# Shaping a minibinder against a pentatricopeptide repeat protein

Our target is a pentatricopeptide repeat-containing protein from the Pentapetalae, a group of flowering plants, and the sequence may represent just one domain. The site lies at its C-terminal end, on two helices and the loop that follows. Every structure and effect we discuss is a model's prediction, plausible but untested.

Here is the target: MDDYIGKSEYRNDVIVNTSLIDMFAKCGSVDLAHMVFDRTPNKDVVMWSGMLVGYGLHGRGKEAIDLYHAMKQSGVPQNDVTFVGLLTACNYSSLVNKGWKLFHCMKDYGIEPRHQHYACVVDLLGRAGYLNQAYDFIMNMPIEPGVSV

And here is the starting minibinder: SDIVEYFLELVDEADDNDELRFVLQELAQYRVSSSDKKRVFKRILSKTKDKRAMLSFMKEFIELFF

Predicted complex (target, then binder):
Amino acid sequence: MDDYIGKSEYRNDVIVNTSLIDMFAKCGSVDLAHMVFDRTPNKDVVMWSGMLVGYGLHGRGKEAIDLYHAMKQSGVPQNDVTFVGLLTACNYSSLVNKGWKLFHCMKDYGIEPRHQHYACVVDLLGRAGYLNQAYDFIMNMPIEPGVSV
Amino acid sequence: SDIVEYFLELVDEADDNDELRFVLQELAQYRVSSSDKKRVFKRILSKTKDKRAMLSFMKEFIELFF
């Protein structure tokens, strides 16, 4: 794959390389995904968030957190997918306190938590044995009356 | 509301976790307020006796209602 797109015009293409990162993280090695990530200039939020998700799926929570700090230093604004990656990484790495803090920071960035974010936090808390905290978390969820029939 | 009281009665009459799960799934078929959904769910959790079942109900609640 990398040799196939070896021409300089496409080697640094953000859209092409974002797809390579997703493919390597899902079907290969997250380290290969990171190599593509490192070589790509002018990374956008999709590429940053995809790499975060890649680390999260492989249970590499500390690497995901380090990457998130680098993302913030880059000036690229974060989005809801960024936090899917971060919370997934915390969940699979058992970083309970970090995941909890990251979830509650979402509002500070103007990002509304969605189904995936709530599910990650409940799983994180529940597997750590904090069932009362998971219960309180569910009881404070914004559930709309028209969502179910 | 009358529908939430009906579901609370179903929870109170449930004999095991399978019946409690059925009540939760049936609740998802009705238009009820967010607070009423949580009220029935709270009652279900009060009857659940083990931590695995509680977590399973919590995850199912999110899937059904969010």
């Amino acid at each position: 794959m990398d040799d196939y797109i070896g021409k300089s015009e496409y080697r640094n293409d953000v859209i092409v390389n974002t797809s390579l990162i997703d493919m390597f993280a899902k079907c290969g090695s997250v380290d290969l995904a990171h190599m593509v990530f490192d070589r790509t200039p002018n990374k956008d939020v999709v590429m940053w968030s995809g790499m975060l998700v890649g680390y999260g799926l492989h249970g590499r929570g500390k690497e995901a957190i380090d990457l998130y700090h680098a993302m913030k230093q880059s000036g690229v604004p974060q989005n809801d997918v960024t936090f899917v990656g971060l919370l997934t990484a915390c969940n699979y790495s058992s970083l309970v306190n970090k995941g909890w803090k990251l979830f509650h920071c979402m509002k500070d960035y103007g990002i509304e938590p969605r189904h995936q974010h709530y599910a990650c936090v409940v799983d994180l808390l529940g597997r750590a044995g904090y069932l009362n905290q998971a219960y309180d978390f569910i009881m404070n969820m914004p559930i709309e009356p028209g969502v179910s029939v | 509301s009358d529908i939430v009281e009906y579901f609370l009665e179903l929870v109170d009459e449930a004999d095991d976790n399978d019946e409690l799960r059925f009540v939760l799934q049936e609740l998802a078929q009705y238009r009820v307020s967010s607070s009423d959904k949580k009220r029935v769910f709270k009652r279900i959790l009060s009857k659940t006796k083990d931590k695995r079942a509680m977590l399973s109900f919590m995850k199912e609640f999110i899937e059904l209602f969010f």

Residues numbered up to 66 are the binder's, and higher numbers are the target's. The binder begins with its third and fourth helices against the site. Each design makes replacements in the current lead, the best design so far, and is compared with it.

## 1. R31P

We begin with R31P, in a binder loop where Arg31 just grazes the target's Gly146. The predicted outcome is essentially no change in affinity. Proline grazes Val147 instead, apparently trading one marginal contact for another. We keep the starting design.

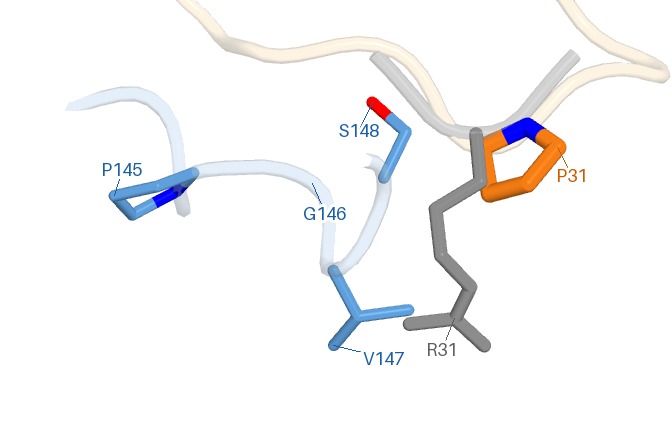
R31P near Gly146 and Val147, with the old side chain gray, the new one orange and the target's residues blue. Only one of the repeated predictions is pictured each time, with dashes for its possible hydrogen bonds; only those that persist from model to model count as bonds in the text.

## 2. I62W

Ile62, on the fourth helix, rests against Val122 and Met141. With I62W, the modelled interaction is undermined. The binder has no dependable placement, perhaps because tryptophan is too bulky for this hydrophobic recess.

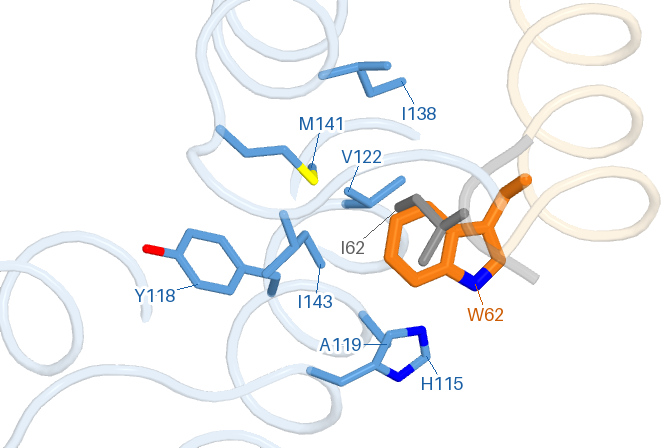
I62W among Ala119, Val122, Ile138 and Met141.

## 3. Q29R/L45W

Gln29, on the second helix, brushes Val149, while Leu45, on the third, leans on Tyr135. The pair seems to matter little for predicted binding. Arg29 finds no lasting partner, Trp45 reaches both Leu131 and Tyr135, and Phe41 also meets Tyr135. Extra contact need not mean a better design, and the lead stands.

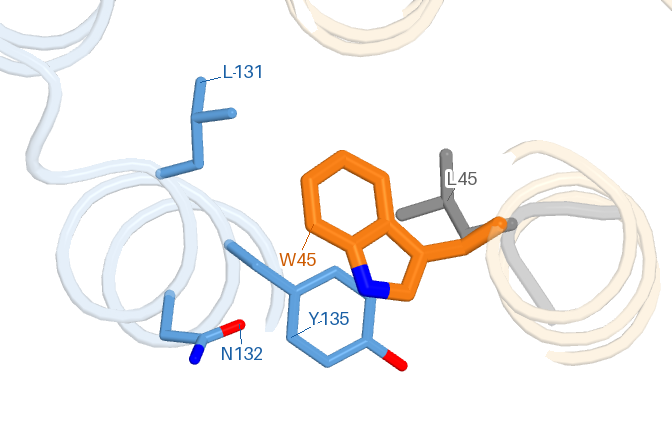
L45W beside Leu131 and Tyr135.

## 4. L55F/I62V

Both positions are on the fourth helix: Leu55 touches Val122 and Gly126, and Ile62 touches Val122 and Met141. Computed affinity goes up, and this becomes the current lead.

Phe55 lies across Asp123, Gly126 and Arg127, while Val62 adds Ala119 and Ile138 to its neighbours. The gain comes even though Lys59 loses its salt bridge to Asp123 and Phe66 leaves Arg114. A flat ring may suit the surface over glycine, and a smaller side chain may seat better in the recess, but we cannot divide the credit.

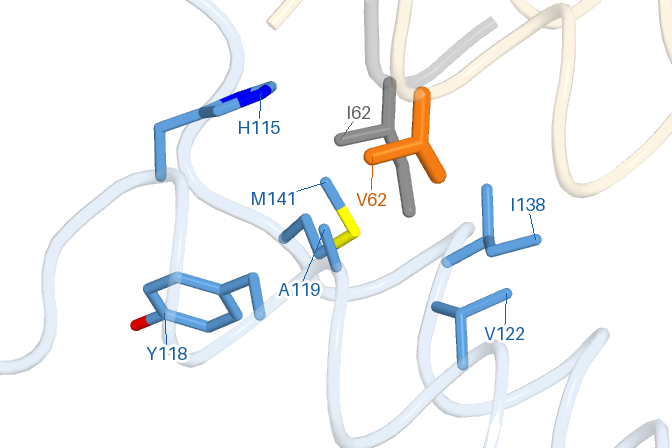
I62V with Ala119, Val122, Ile138 and Met141.

## 5. S33Q/S34T/F55W

Ser33, in the loop, has no regular partner. Ser34, starting the third helix, touches Ile143, and Phe55 covers Asp123, Gly126 and Arg127. The prediction is a loss of affinity.

Gln33 stays free and Thr34 keeps Ile143. Trp55 gains Val122 and Leu131 but leaves Arg127. Although Phe41 gains Tyr135, Val62 loses Met141 and Phe66 loses Tyr118, so the larger ring may be nudging the helix out of place.

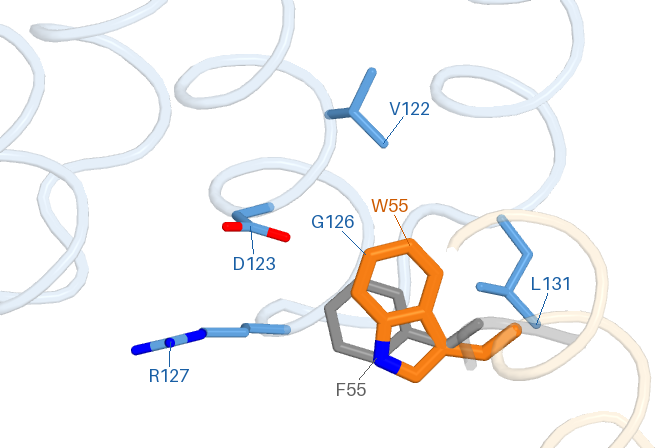
F55W with Val122, Asp123, Gly126, Arg127 and Leu131.

## 6. S34G/F55Q/F66L

We vary Ser34 by Ile143, Phe55 over Gly126, and the terminal Phe66, which contacts His115, Tyr118 and Met141 through Ile143. These replacements weaken the modelled interaction. Gly34 only skims Ile143, Gln55 keeps just Gly126, and Leu66 keeps Tyr118 and Met141. Thinner packing at several places is the likely cause.

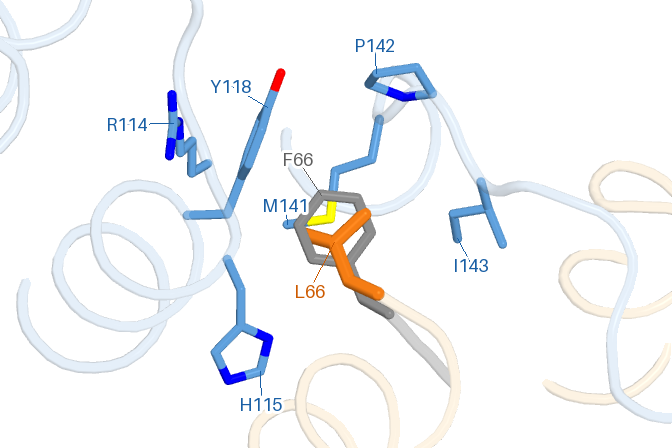
F66L near His115, Tyr118, Met141 and Pro142.

## 7. K38M/E63D/F66W

Lys38, on the third helix, hydrogen-bonds to the backbone of Met139 and Met141 and lies against Met139 and Ile143. Glu63 brushes His115, and Phe66 sits by Tyr118 and Met141. The combination seems to hurt predicted binding badly, and no reliable pose emerges. Methionine cannot supply lysine's hydrogen bonds, though crowding by Trp66 could also contribute.

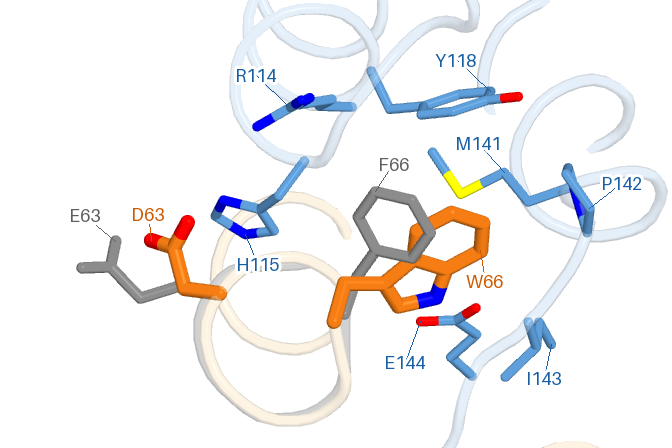
F66W and E63D near His115, Tyr118 and Met141.

## 8. F41D/F55N/F66H

Here we replace Phe41, on Ile138 and Met139; Phe55, over Gly126; and Phe66, by Tyr118 and Met141. Computed affinity is sharply down. The model cannot place the binder with confidence, probably because polar groups substitute poorly for these hydrophobic rings.

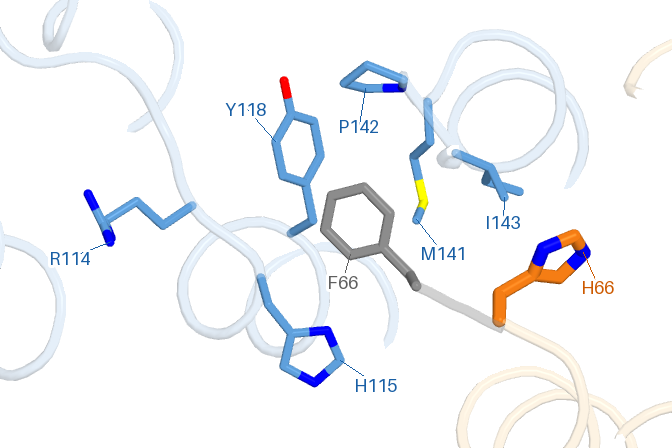
F66H near Tyr118 and Met141, with the variant laid onto the earlier design's pose.

## 9. R31K/K38S/F55W

In the current lead, Arg31 contacts Gly146, Lys38 bonds to the target's backbone, and Phe55 spans Asp123, Gly126 and Arg127. The predicted outcome is a large loss of affinity, with an uncertain pose. Trp55 still allowed docking in design 5, so suspicion falls on Ser38, probably too short to reach lysine's partners.

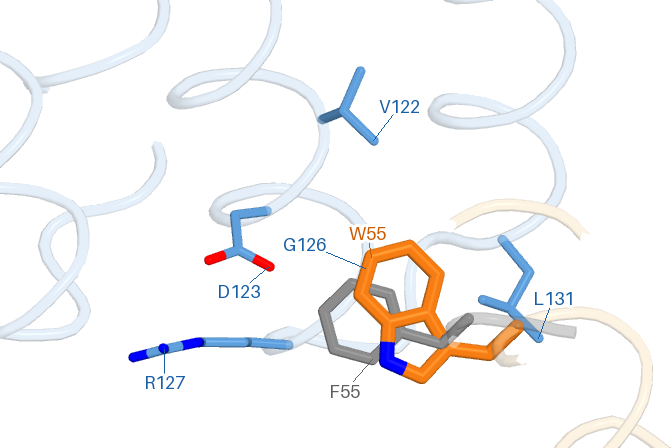
F55W near Asp123, Gly126 and Arg127.

## 10. S34D/K38A/E63K

Ser34 and Lys38 both touch Ile143, with Lys38 also bonding to Met139 and Met141, while Glu63 skims His115. Due to this set, the modelled interaction is severely undermined, and no convincing arrangement appears. Alanine removes the amine that made those bonds, but the altered charges at 34 and 63 may share the blame.

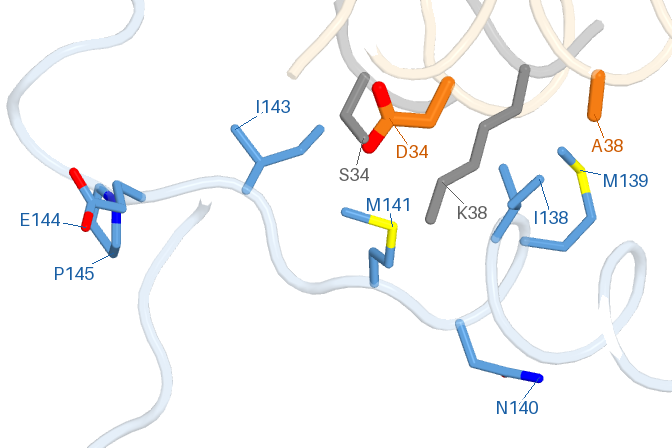
K38A and S34D near Met139, Met141 and Ile143.

## 11. R31P/K42E

Arg31 lies against Gly146, and Lys42, on the third helix, makes only glancing contact with Tyr135. This pair appears to hurt predicted binding. Pro31 has no stable partner, while Glu42 gains a hydrogen bond to Tyr135. Proline alone was neutral in the starting design, which hints at the charge reversal, but the contacts leave the result unexplained.

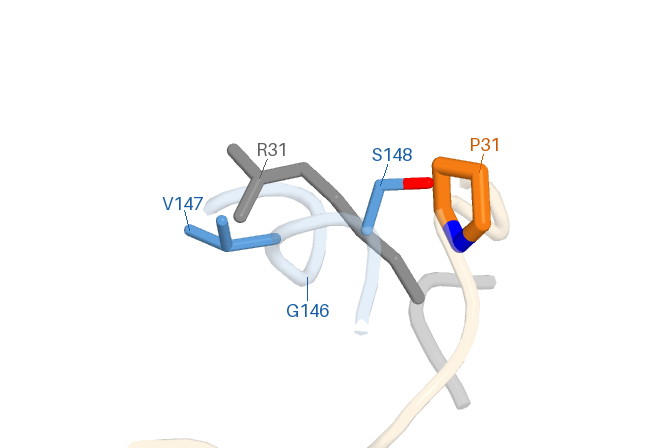
R31P beside Gly146, Val147 and Ser148.

## 12. L45H/F55Q/E63R

Leu45 rests on Tyr135, Phe55 covers Asp123, Gly126 and Arg127, and Glu63 grazes His115. Computed affinity drops steeply. His45 keeps Tyr135, now joined by Phe41, and Arg63 has no consistent contact. Gln55 again reaches only Gly126, so losing the ring is a plausible part of the explanation.

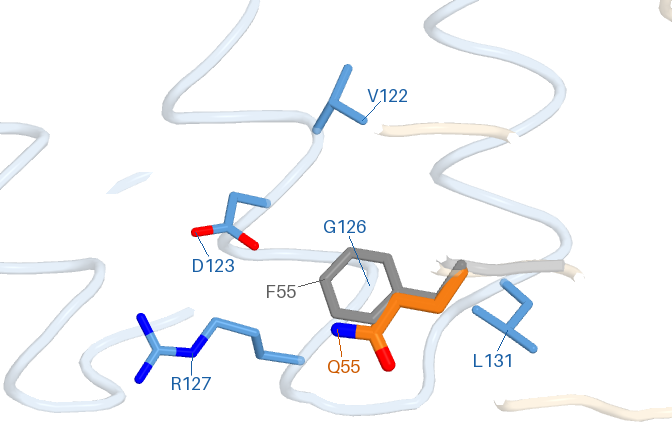
F55Q with Asp123, Gly126 and Arg127.

## 13. K38W/M58I

Lys38 bonds to the backbone of Met139 and Met141, while Met58, on the fourth helix, nestles among Leu131, Ala134, Tyr135 and Ile138. We get a large predicted loss of affinity and no trustworthy pose. Tryptophan lacks lysine's flexible, charged tip, and branched isoleucine may fit poorly where methionine lay. Either could be responsible.

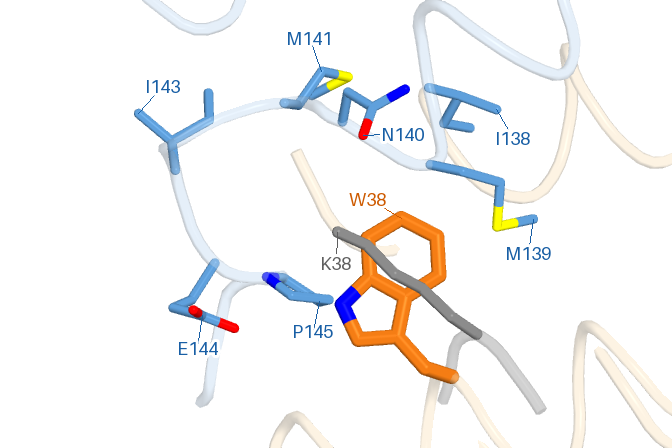
K38W near Met139, Met141 and Ile143.

## 14. F66M

Phe66 contacts His115, Tyr118, Met141, Pro142 and Ile143. With F66M, the modelled interaction is reinforced, and we carry it forward.

Met66 keeps all those partners except Ile143, which Ser34 also releases. Elsewhere, Tyr30 makes a backbone-to-backbone hydrogen bond with Val147 and touches Val149, and Arg31 meets Ser148. A flexible, unbranched side chain may fill the same hydrophobic spot while letting the target's tail settle against the binder.

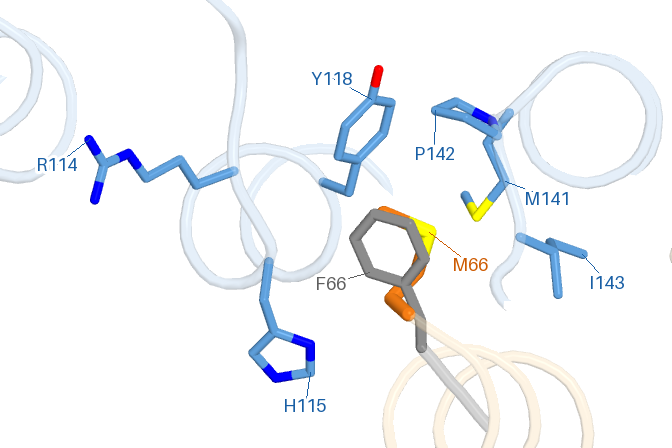
F66M among His115, Tyr118, Met141 and Pro142.

## 15. F55D

In the current lead, Phe55 covers Asp123, Gly126, Arg127 and Leu131. F55D looks very damaging to predicted binding. Aspartate retains only Gly126, and Tyr30 lets go of the tail. New contacts from Ser34 to Ile143 and Lys59 to Asp123 do not compensate. We have probably lost a broad packing surface while placing a negative charge near Asp123.

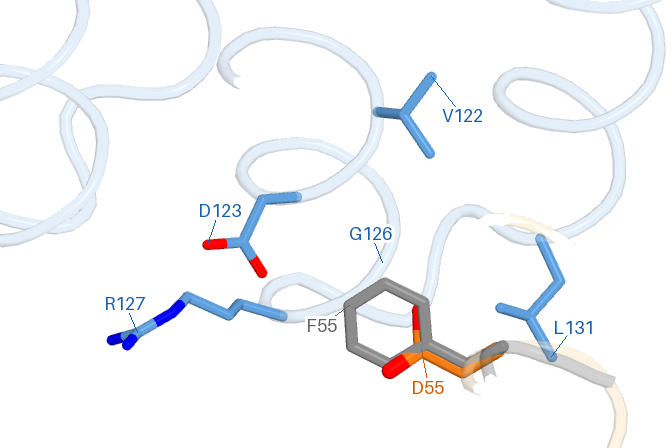
F55D with Asp123, Gly126, Arg127 and Leu131.

## 16. L10K/R31P/S34G

Leu10, on the first helix, has no regular target contact. Arg31 touches Ser148, and Ser34 brushes Ile143. Computed affinity rises, and this becomes the current lead.

Lys10 stays out of the interface, Pro31 sits against Val147, and Gly34 skims Ile143 through Pro145. Tyr30 releases the tail and Lys37 leaves Pro145, but Ala28 now pairs backbones with Ser148, as Val32 does with Gly146. Lys37 also bonds to the backbone of Gly146. Proline and glycine may reshape the loop to match the tail. Neither helped evidently in earlier designs, so context may matter, and no single replacement earns the credit.

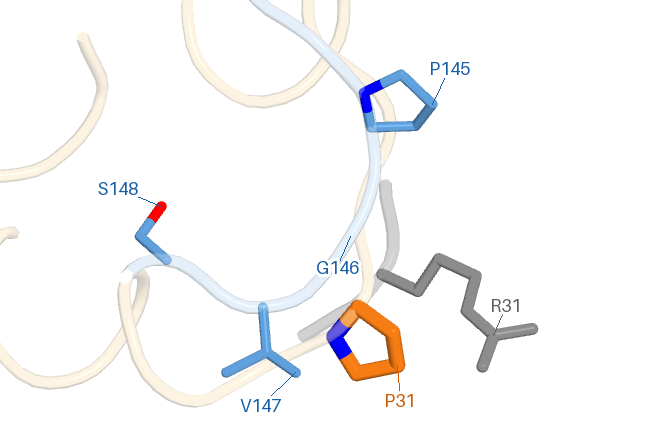
R31P beside Gly146, Val147 and Ser148.

## 17. F41Q

Phe41, on the third helix, lies against Ile138 and Met139. The prediction for F41Q is a large loss of affinity. Glutamine keeps only Met139. Phe55 gains Val122 and Met58 shifts from Leu131 to Ala134, while Lys37 and Phe65 lose Ser148. A polar amide likely covers this hydrophobic patch poorly, unsettling the wider interface.

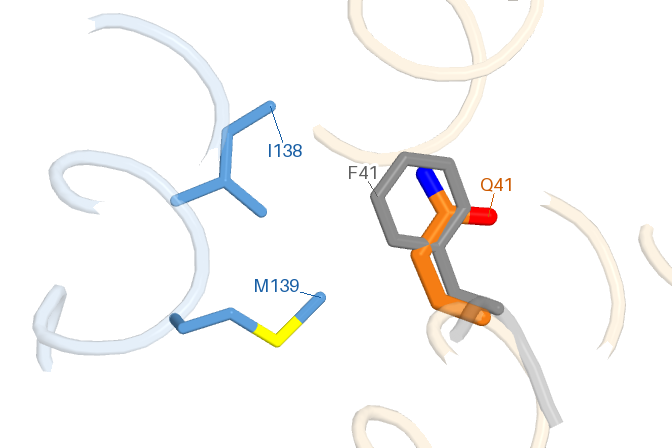
F41Q beside Ile138 and Met139.

## What this target wants

The best overall is design 16, carrying L10K/R31P/S34G/L55F/I62V/F66M. It is predicted to bind far better than the start, with a confidently modelled interface.

Its sequence is: SDIVEYFLEKVDEADDNDELRFVLQELAQYPVSGSDKKRVFKRILSKTKDKRAMFSFMKEFVELFM

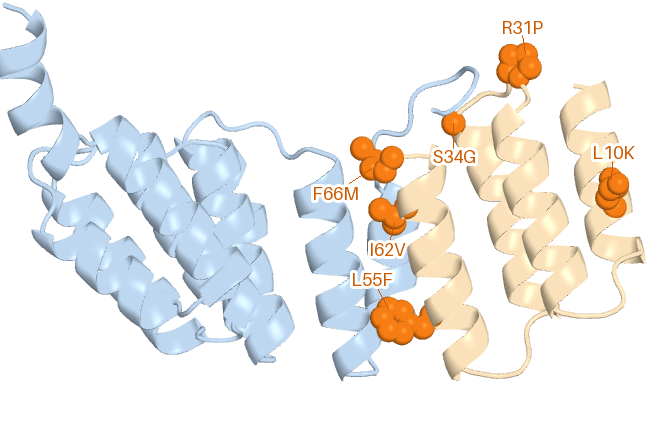
The final complex, with the target pale blue, the binder pale orange and side chains that differ from the start as orange spheres.

The predictions favor a well-fitted hydrophobic face: phenylalanine at binder position 41 against Ile138 and Met139, phenylalanine at 55 over Gly126, a compact valine at 62 by Val122, and a flexible methionine at 66 by Tyr118 and Met141. Leu45, Met58 and Phe61 complete that face.

At its edge, they favor bonds to the target's backbone, from Lys38, Lys37 and the stretch around Pro31. Every design lacking Lys38 fares far worse, although each carries other replacements too.

They argue against polar residues at 41 or 55, tryptophan at 62, and probably tryptophan at 55. An added hydrogen bond or extra contact is no guarantee of a predicted gain, so judge each replacement by how the whole interface settles.